# Changing a minibinder against a Nocardia ESAT-6-like protein

The target was an ESAT-6-like protein from Nocardia.

Target sequence: MVDYSRDFAFDIDELDQLISRSDGFIGFLADSLDGINNRIATIQQNWHGSAAVAQEDAYREWASGAAAVIDGLTQMYNAAVTARDAYSQAADTNLRMSGG

Starting binder sequence: MSLKSIFKSPIRAIKKFKESITKFIKFGESAGSDSDDDDDDDDDDLEELLELIKDELEWMRDEIDDFEDLAEELLEIVDKLEV

The predicted pose of the binder on its target:
Amino acid sequence: MVDYSRDFAFDIDELDQLISRSDGFIGFLADSLDGINNRIATIQQNWHGSAAVAQEDAYREWASGAAAVIDGLTQMYNAAVTARDAYSQAADTNLRMSGG
Amino acid sequence: MSLKSIFKSPIRAIKKFKESITKFIKFGESAGSDSDDDDDDDDDDLEELLELIKDELEWMRDEIDDFEDLAEELLEIVDKLEV
Repeated sequence: MVDYSRDFAFDIDELDQLISRSDGFIGFLADSLDGINNRIATIQQNWHGSAAVAQEDAYREWASGAAAVIDGLTQMYNAAVTARDAYSQAADTNLRMSGG
Repeated sequence: MSLKSIFKSPIRAIKKFKESITKFIKFGESAGSDSDDDDDDDDDDLEELLELIKDELEWMRDEIDDFEDLAEELLEIVDKLEV
């Protein structure tokens, strides 16, 4: 844990790791959602009865959660980029706080 | 708007989404089992699609679980940066 003796470089590396993994995961999740949506559409064409109705409810809950995750991850990605930009400006303007 | 607040929102959404994945997997397995009555020629295609959905959901759950851990670690970094 770092308190007031900051090591600026390690925080930047971890922010870059978040940015890179967030971008990759958003793409993975979007591809997975598309694939599952297509499979559900196919199943709904041919499946009837109470089990199909129950699956439709589970699908809707899942789809709602997926949309919330995509939205949240996109916001987190933008926030991580903003934090990295702020640190780049601080580093450019005055990185001499390295004594801290 | 604070960076900490922005990071907590997706972590919360991820936890809910992981629960919905588990529910969806359970219903997919039950639906394939419980919908059988007699012989049905479409069963092979439907069962294969349900298995593909289950596999994809399990993969998605594993990936998002790993990302949740990363996001929580990075929230701690963002929290330290707020001085």

Every structure here was generated by a model, and every effect on binding was predicted by scoring those structures rather than measured.

## I21T + E73R

We began with a change in each binder helix. Ile21, in the first, only grazed target Trp62, and Glu73, in the second, had no stable partner.

The variant scored above the start and became the reference, the design to build on and compare against. Thr21 hydrogen-bonded to target Trp62, while binder Arg73 and Lys80 formed salt bridges with target Glu14 and Asp11, respectively. Positive charge plausibly suited that acidic patch, although either change could have supplied the gain.

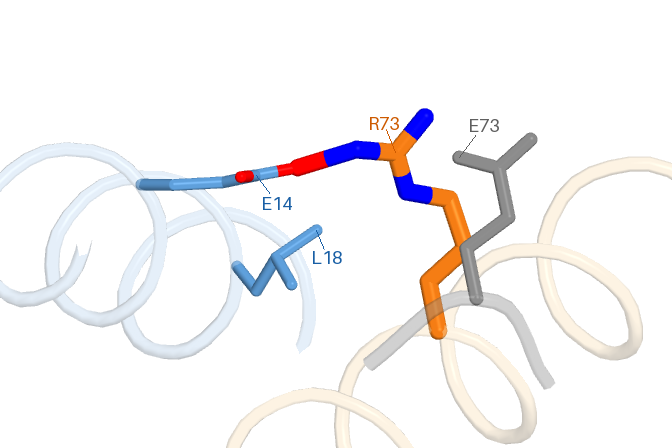
E73R is shown with the old side chain in gray, the new one in orange, and target Glu14 and Leu18 in blue. Only one of the repeated predictions is pictured each time, with dashes for its possible hydrogen bonds; the text follows the consensus of the predictions, so the two can differ.

## L3R + R73N

Binder Leu3 brushed target Ala79, and Arg73 paired with target Glu14. Replacing both was expected to reduce affinity. Arg3 found no lasting partner, Asn73 only skimmed target Leu18, and both recently gained salt bridges disappeared, which may explain the drop.

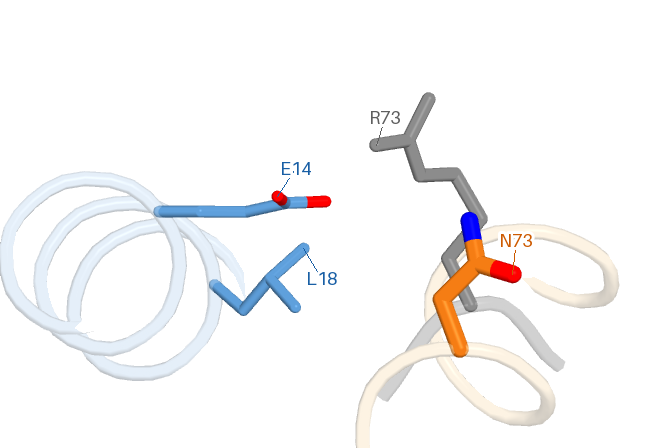
R73N is shown beside target Glu14 and Leu18.

## F17S + F67L + E82K

Binder Phe17 lay against target Leu29, Trp62, Gly65, Ala66 and Val69, and Phe67 against target Ser22, Phe25, Leu73 and Met76. Glu82, in a binder loop, grazed target Tyr87.

This combination was inferior by the score. Ser17 made only faint contacts, Leu67 kept target Phe25 and Leu73, and Lys82 had no regular partner. Stripping the ring from position 17 probably cost hydrophobic packing, though it was not tested alone.

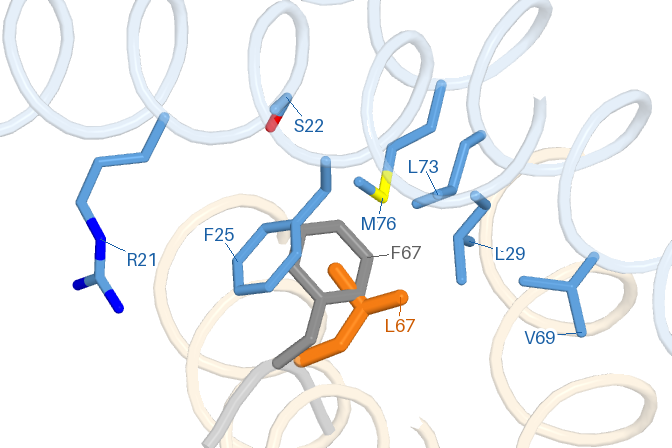
F67L appears among target Ser22, Phe25, Leu73 and Met76.

## S20P + I53V + E63G

Here binder Ser20 touched target Glu61, Ile53 met target Arg39 and Ile40, and Glu63 rested on target Phe25 and Phe28. The variant scored below the reference. Pro20 kept its contact, but Val53 lost target Ile40 and Gly63 hardly reached target Phe25. Proline and glycine may also have destabilized the helices.

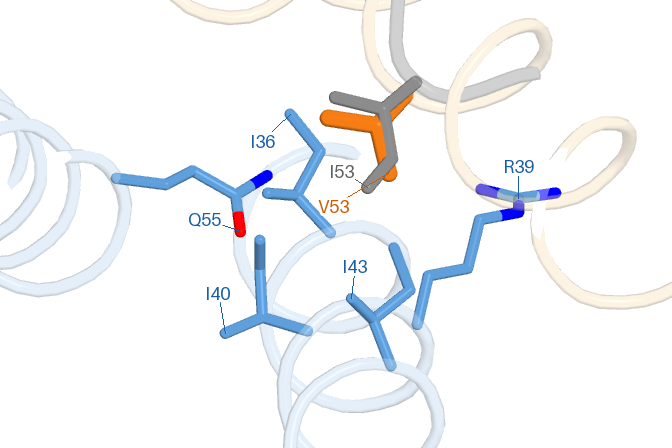
I53V is shown near target Arg39, Ile40 and Ile43.

## T21Y + I53V

Binder Ile53, against target Arg39 and Ile40, was changed again, now alongside Thr21, the hydrogen-bond partner of target Trp62. The pair was expected to hurt badly. The binder could not be placed reliably, leaving no contacts to interpret. Since the previous variant had still docked with Val53, suspicion fell on the bulky tyrosine.

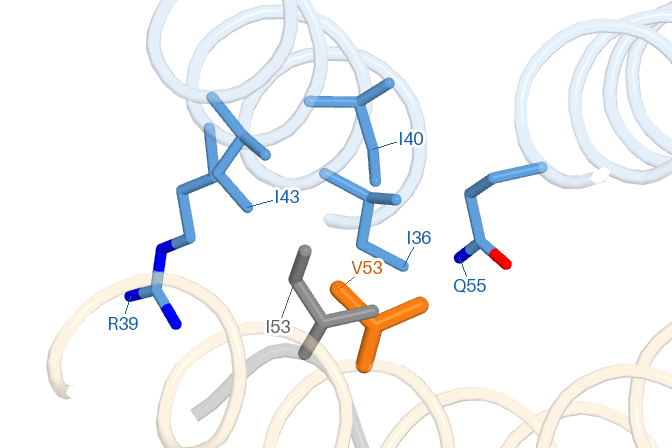
I53V is drawn with target Ile36, Arg39 and Ile40.

## F17Y + F24I

Both binder rings touched target Trp62, with Phe17 also reaching target Leu29 and Phe24 target Ile36. The result scored below the reference. Tyr17 traded target Leu29 for Leu33, Ile24 lost target Ile36, and binder Thr21 lost its packing against target Trp62. The added hydroxyl or the missing ring may have disturbed the fit around that tryptophan.

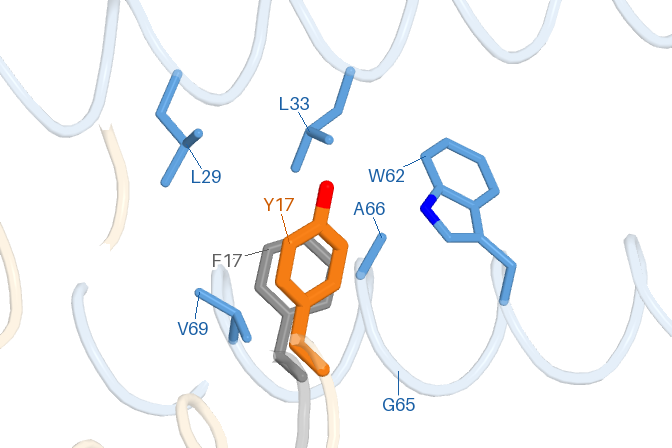
F17Y appears with target Leu29, Leu33, Trp62 and Val69.

## F7N + L49V + L70T

Binder Phe7 covered target Met76, Ala79 and Ala80. On the second helix, Leu49 met target Thr42 and Ile43, and Leu70 met target Leu18 and Arg21.

Superior by the score, this variant became the reference. Asn7 had no consistent contact, Val49 touched target Arg39 and Ile43, and Thr70 kept target Leu18. Elsewhere, binder Phe24 gained target Ile40, and Arg73 hydrogen-bonded to the backbone of target Ala9, although binder Lys80 lost its salt bridge. Perhaps smaller side chains let the helices settle differently.

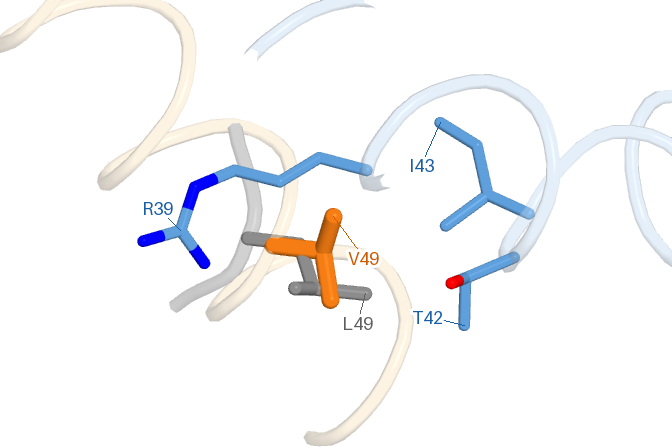
L49V is shown beside target Arg39, Thr42 and Ile43.

## K23I + A71L

Binder Lys23 formed a salt bridge with target Glu61, and Ala71 touched target Met76. The variant scored about level with the reference and was not kept. Ile23 gave up the bridge, while Leu71 reached target Leu73, so a loss and a gain may have cancelled.

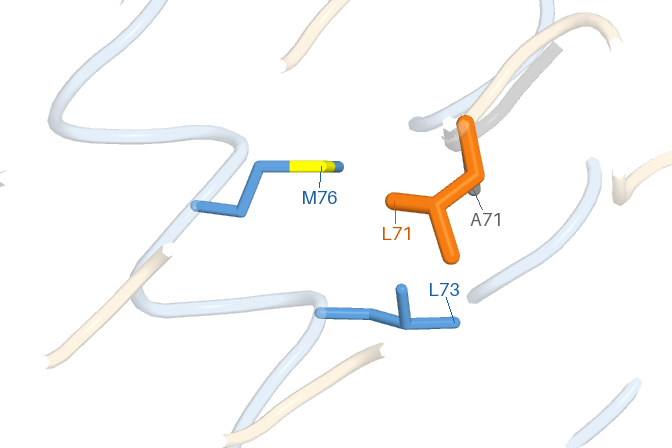
A71L is drawn with target Leu73 and Met76.

## L46F + L81I

At opposite ends of the binder's second helix, Leu46 touched target Ile43, and Leu81 touched target Phe10, Ala83 and Tyr87. Predicted affinity was essentially unchanged, and the reference stayed. Phe46 added target Trp47 and Ile81 kept the same partners, so extra contact brought no evident benefit.

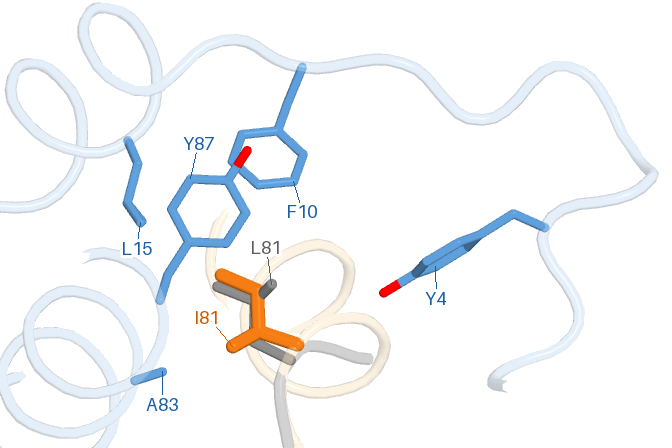
L81I appears near target Phe10, Ala83 and Tyr87.

## F24W + L50S + L75F

Binder Phe24 sat against target Ile40, Ala58, Tyr59 and Trp62, Leu50 against target Ile43, and Leu75 against target Met76. Together, the changes were expected neither to help nor to hurt much, and were dropped. Trp24 spread further and hydrogen-bonded to target Gln55, Ser50 made only glancing contacts, and Phe75 kept its partner. Gains at one position possibly offset losses at another.

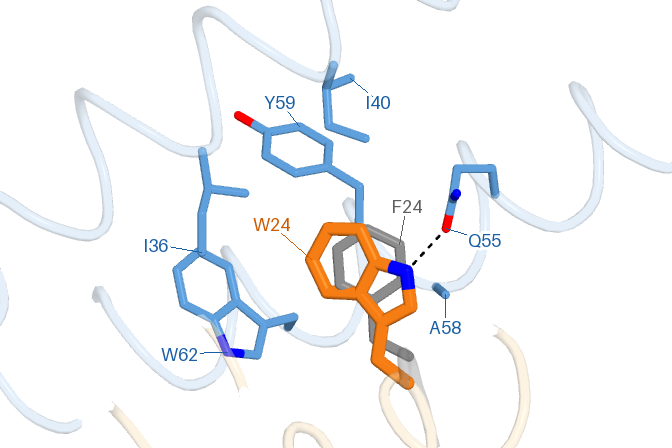
F24W is shown among target Ile36, Gln55, Tyr59 and Trp62.

## F24Y + M60R

Binder Phe24, with those same neighbors, was next changed with Met60, which touched target Leu29, Ser32 and Trp62. This pair was inferior by the score. Tyr24 hydrogen-bonded to target Gln55 and Arg60 to target Ser32, but Tyr24 lost target Ile40, and Arg60 lost target Leu29 and Trp62. The new bonds may not have repaid the cost of putting a charge beside hydrophobic residues.

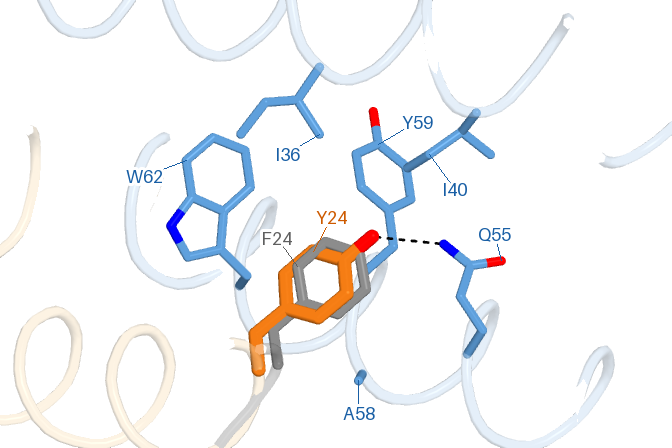
F24Y appears with target Ile40, Gln55, Tyr59 and Trp62.

## L52E + M60V + F67E

Along the binder's second helix, Leu52 touched target Arg39, Met60 lay on target Leu29, Ser32 and Trp62, and Phe67 met target Arg21, Ser22, Phe25 and Leu73.

These changes were expected to enhance affinity and entered the reference. Glu52 formed a salt bridge with target Arg39, Val60 leaned on target Phe28, and Glu67 hydrogen-bonded to target Ser22 while retaining Phe25 and Leu73. The new polar pairings were a plausible reason, though no change was isolated.

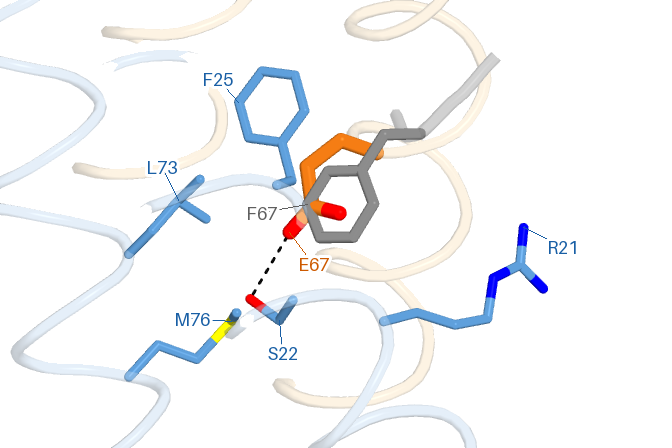
F67E is drawn with target Arg21, Ser22, Phe25 and Leu73.

## P10A + L74I

Binder Pro10 sat over target Gly72, and Leu74 touched target Leu18, Ile19, Met76 and Ala80. The variant scored above the reference and replaced it. Ala10 kept the same contact, Ile74 shifted to target Leu15 and Leu18, and binder Leu3 gained target Ala79 and Ala80. Removing a proline may have steadied the first helix, or isoleucine may have fitted better.

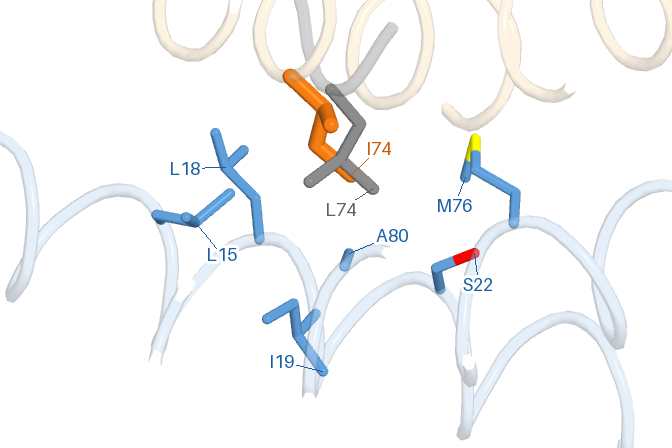
L74I is shown among target Leu15, Leu18, Ile19 and Met76.

## L57F + E67Q

Binder Leu57 lay against target Ile36 and Trp62, and Glu67 hydrogen-bonded to target Ser22. This variant scored far below the reference. Both new residues kept the old partners, so their contacts did not explain the size of the drop. Binder Leu3, Thr21 and Leu46 each lost some packing, perhaps because the larger ring displaced the helices, but the lost charge could also have mattered.

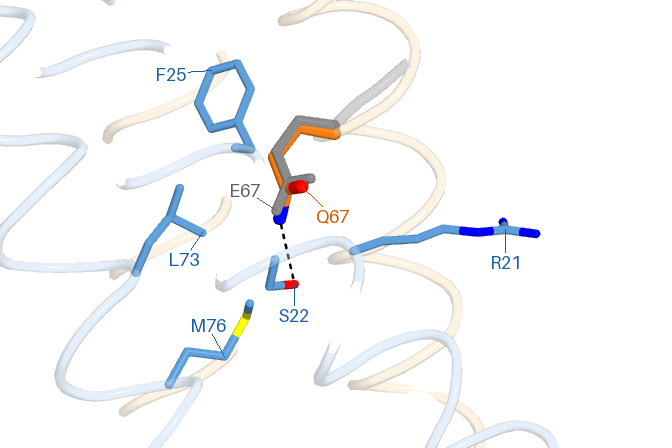
E67Q appears beside target Arg21, Ser22 and Phe25.

## V60A + E63K + L81M

Binder Val60 touched target Phe28 and Trp62, Glu63 touched target Phe25 and Phe28, and Leu81 met target Phe8, Asp11 and Tyr87. The combination was expected to hurt. Lys63 kept its partners and Met81 reached target Leu15 and Tyr87, but Ala60 lost target Trp62, and binder Glu56 lost its hydrogen bond to target Ser32. Alanine may have been too small, or the charge reversal unfavorable.

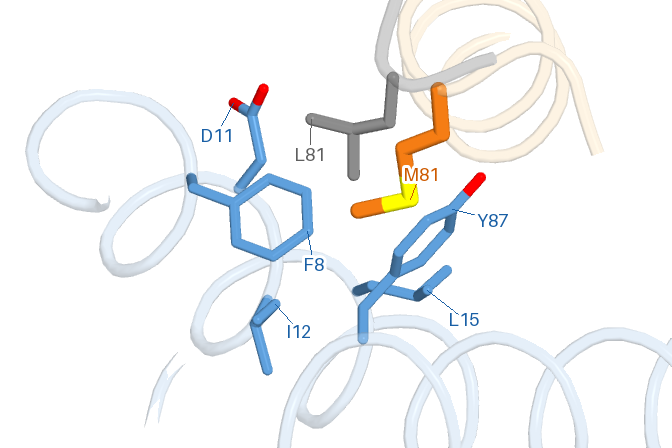
L81M is drawn with target Phe8, Asp11, Leu15 and Tyr87.

## E63N + R73A

Binder Glu63 rested on target Phe25 and Phe28, while Arg73 paired with target Glu14. Changing them was expected to reduce affinity. Asn63 still touched both rings, but Ala73 kept only target Leu18. As with R73N, the missing salt bridge was a likely contributor.

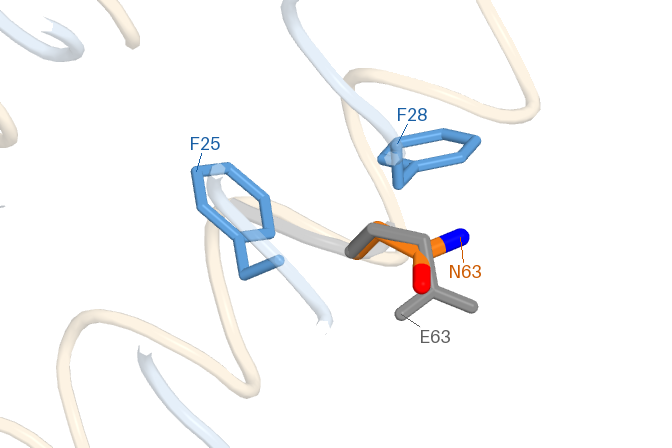
E63N is shown beside target Phe25 and Phe28.

## F7N + P10A + I21T + L49V + L52E + M60V + F67E + L70T + E73R + L74I

The best design was the reference reached with P10A + L74I. It carried all these changes, scored far above the start and had a confidently predicted interface.

Final binder sequence: MSLKSINKSAIRAIKKFKESTTKFIKFGESAGSDSDDDDDDDDDDLEEVLEEIKDELEWVRDEIDDEEDTAERILEIVDKLEV

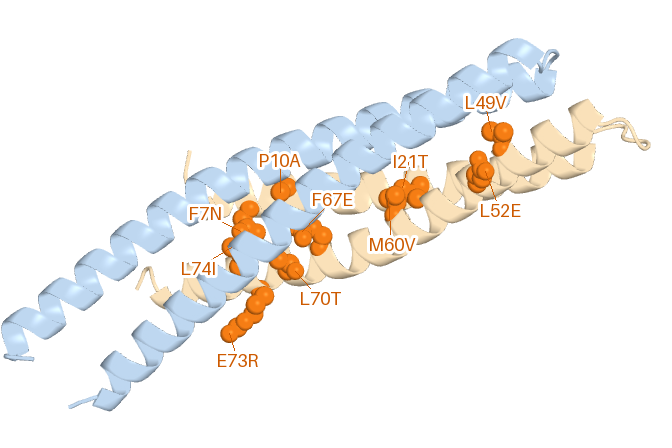
The final complex is shown with the target in pale blue, the binder in pale orange and the side chains that differ from the start as orange spheres.

So what did this target want? Because changes always came in groups, each lesson remained an inference. The predictions favored a hydrophobic center, with binder Phe17, Phe24, Leu57 and Val60 around target Trp62, and a small hydrogen-bonding Thr21 beside them. Further out, they favored complementary polar side chains: binder Arg73 for target Glu14, Glu52 for target Arg39, and Glu67 for target Ser22. Smaller residues were accepted at binder positions 7, 49 and 70, as were alanine at 10 and isoleucine at 74.

The predictions disfavored variants that put proline or glycine into the binder's helices, placed aromatic bulk at 21 or 57, put arginine or alanine at 60, or replaced its Phe17, Glu63 or Arg73. Overall, they appeared to favor side chains matched in size and charge over those that merely touched more of the target.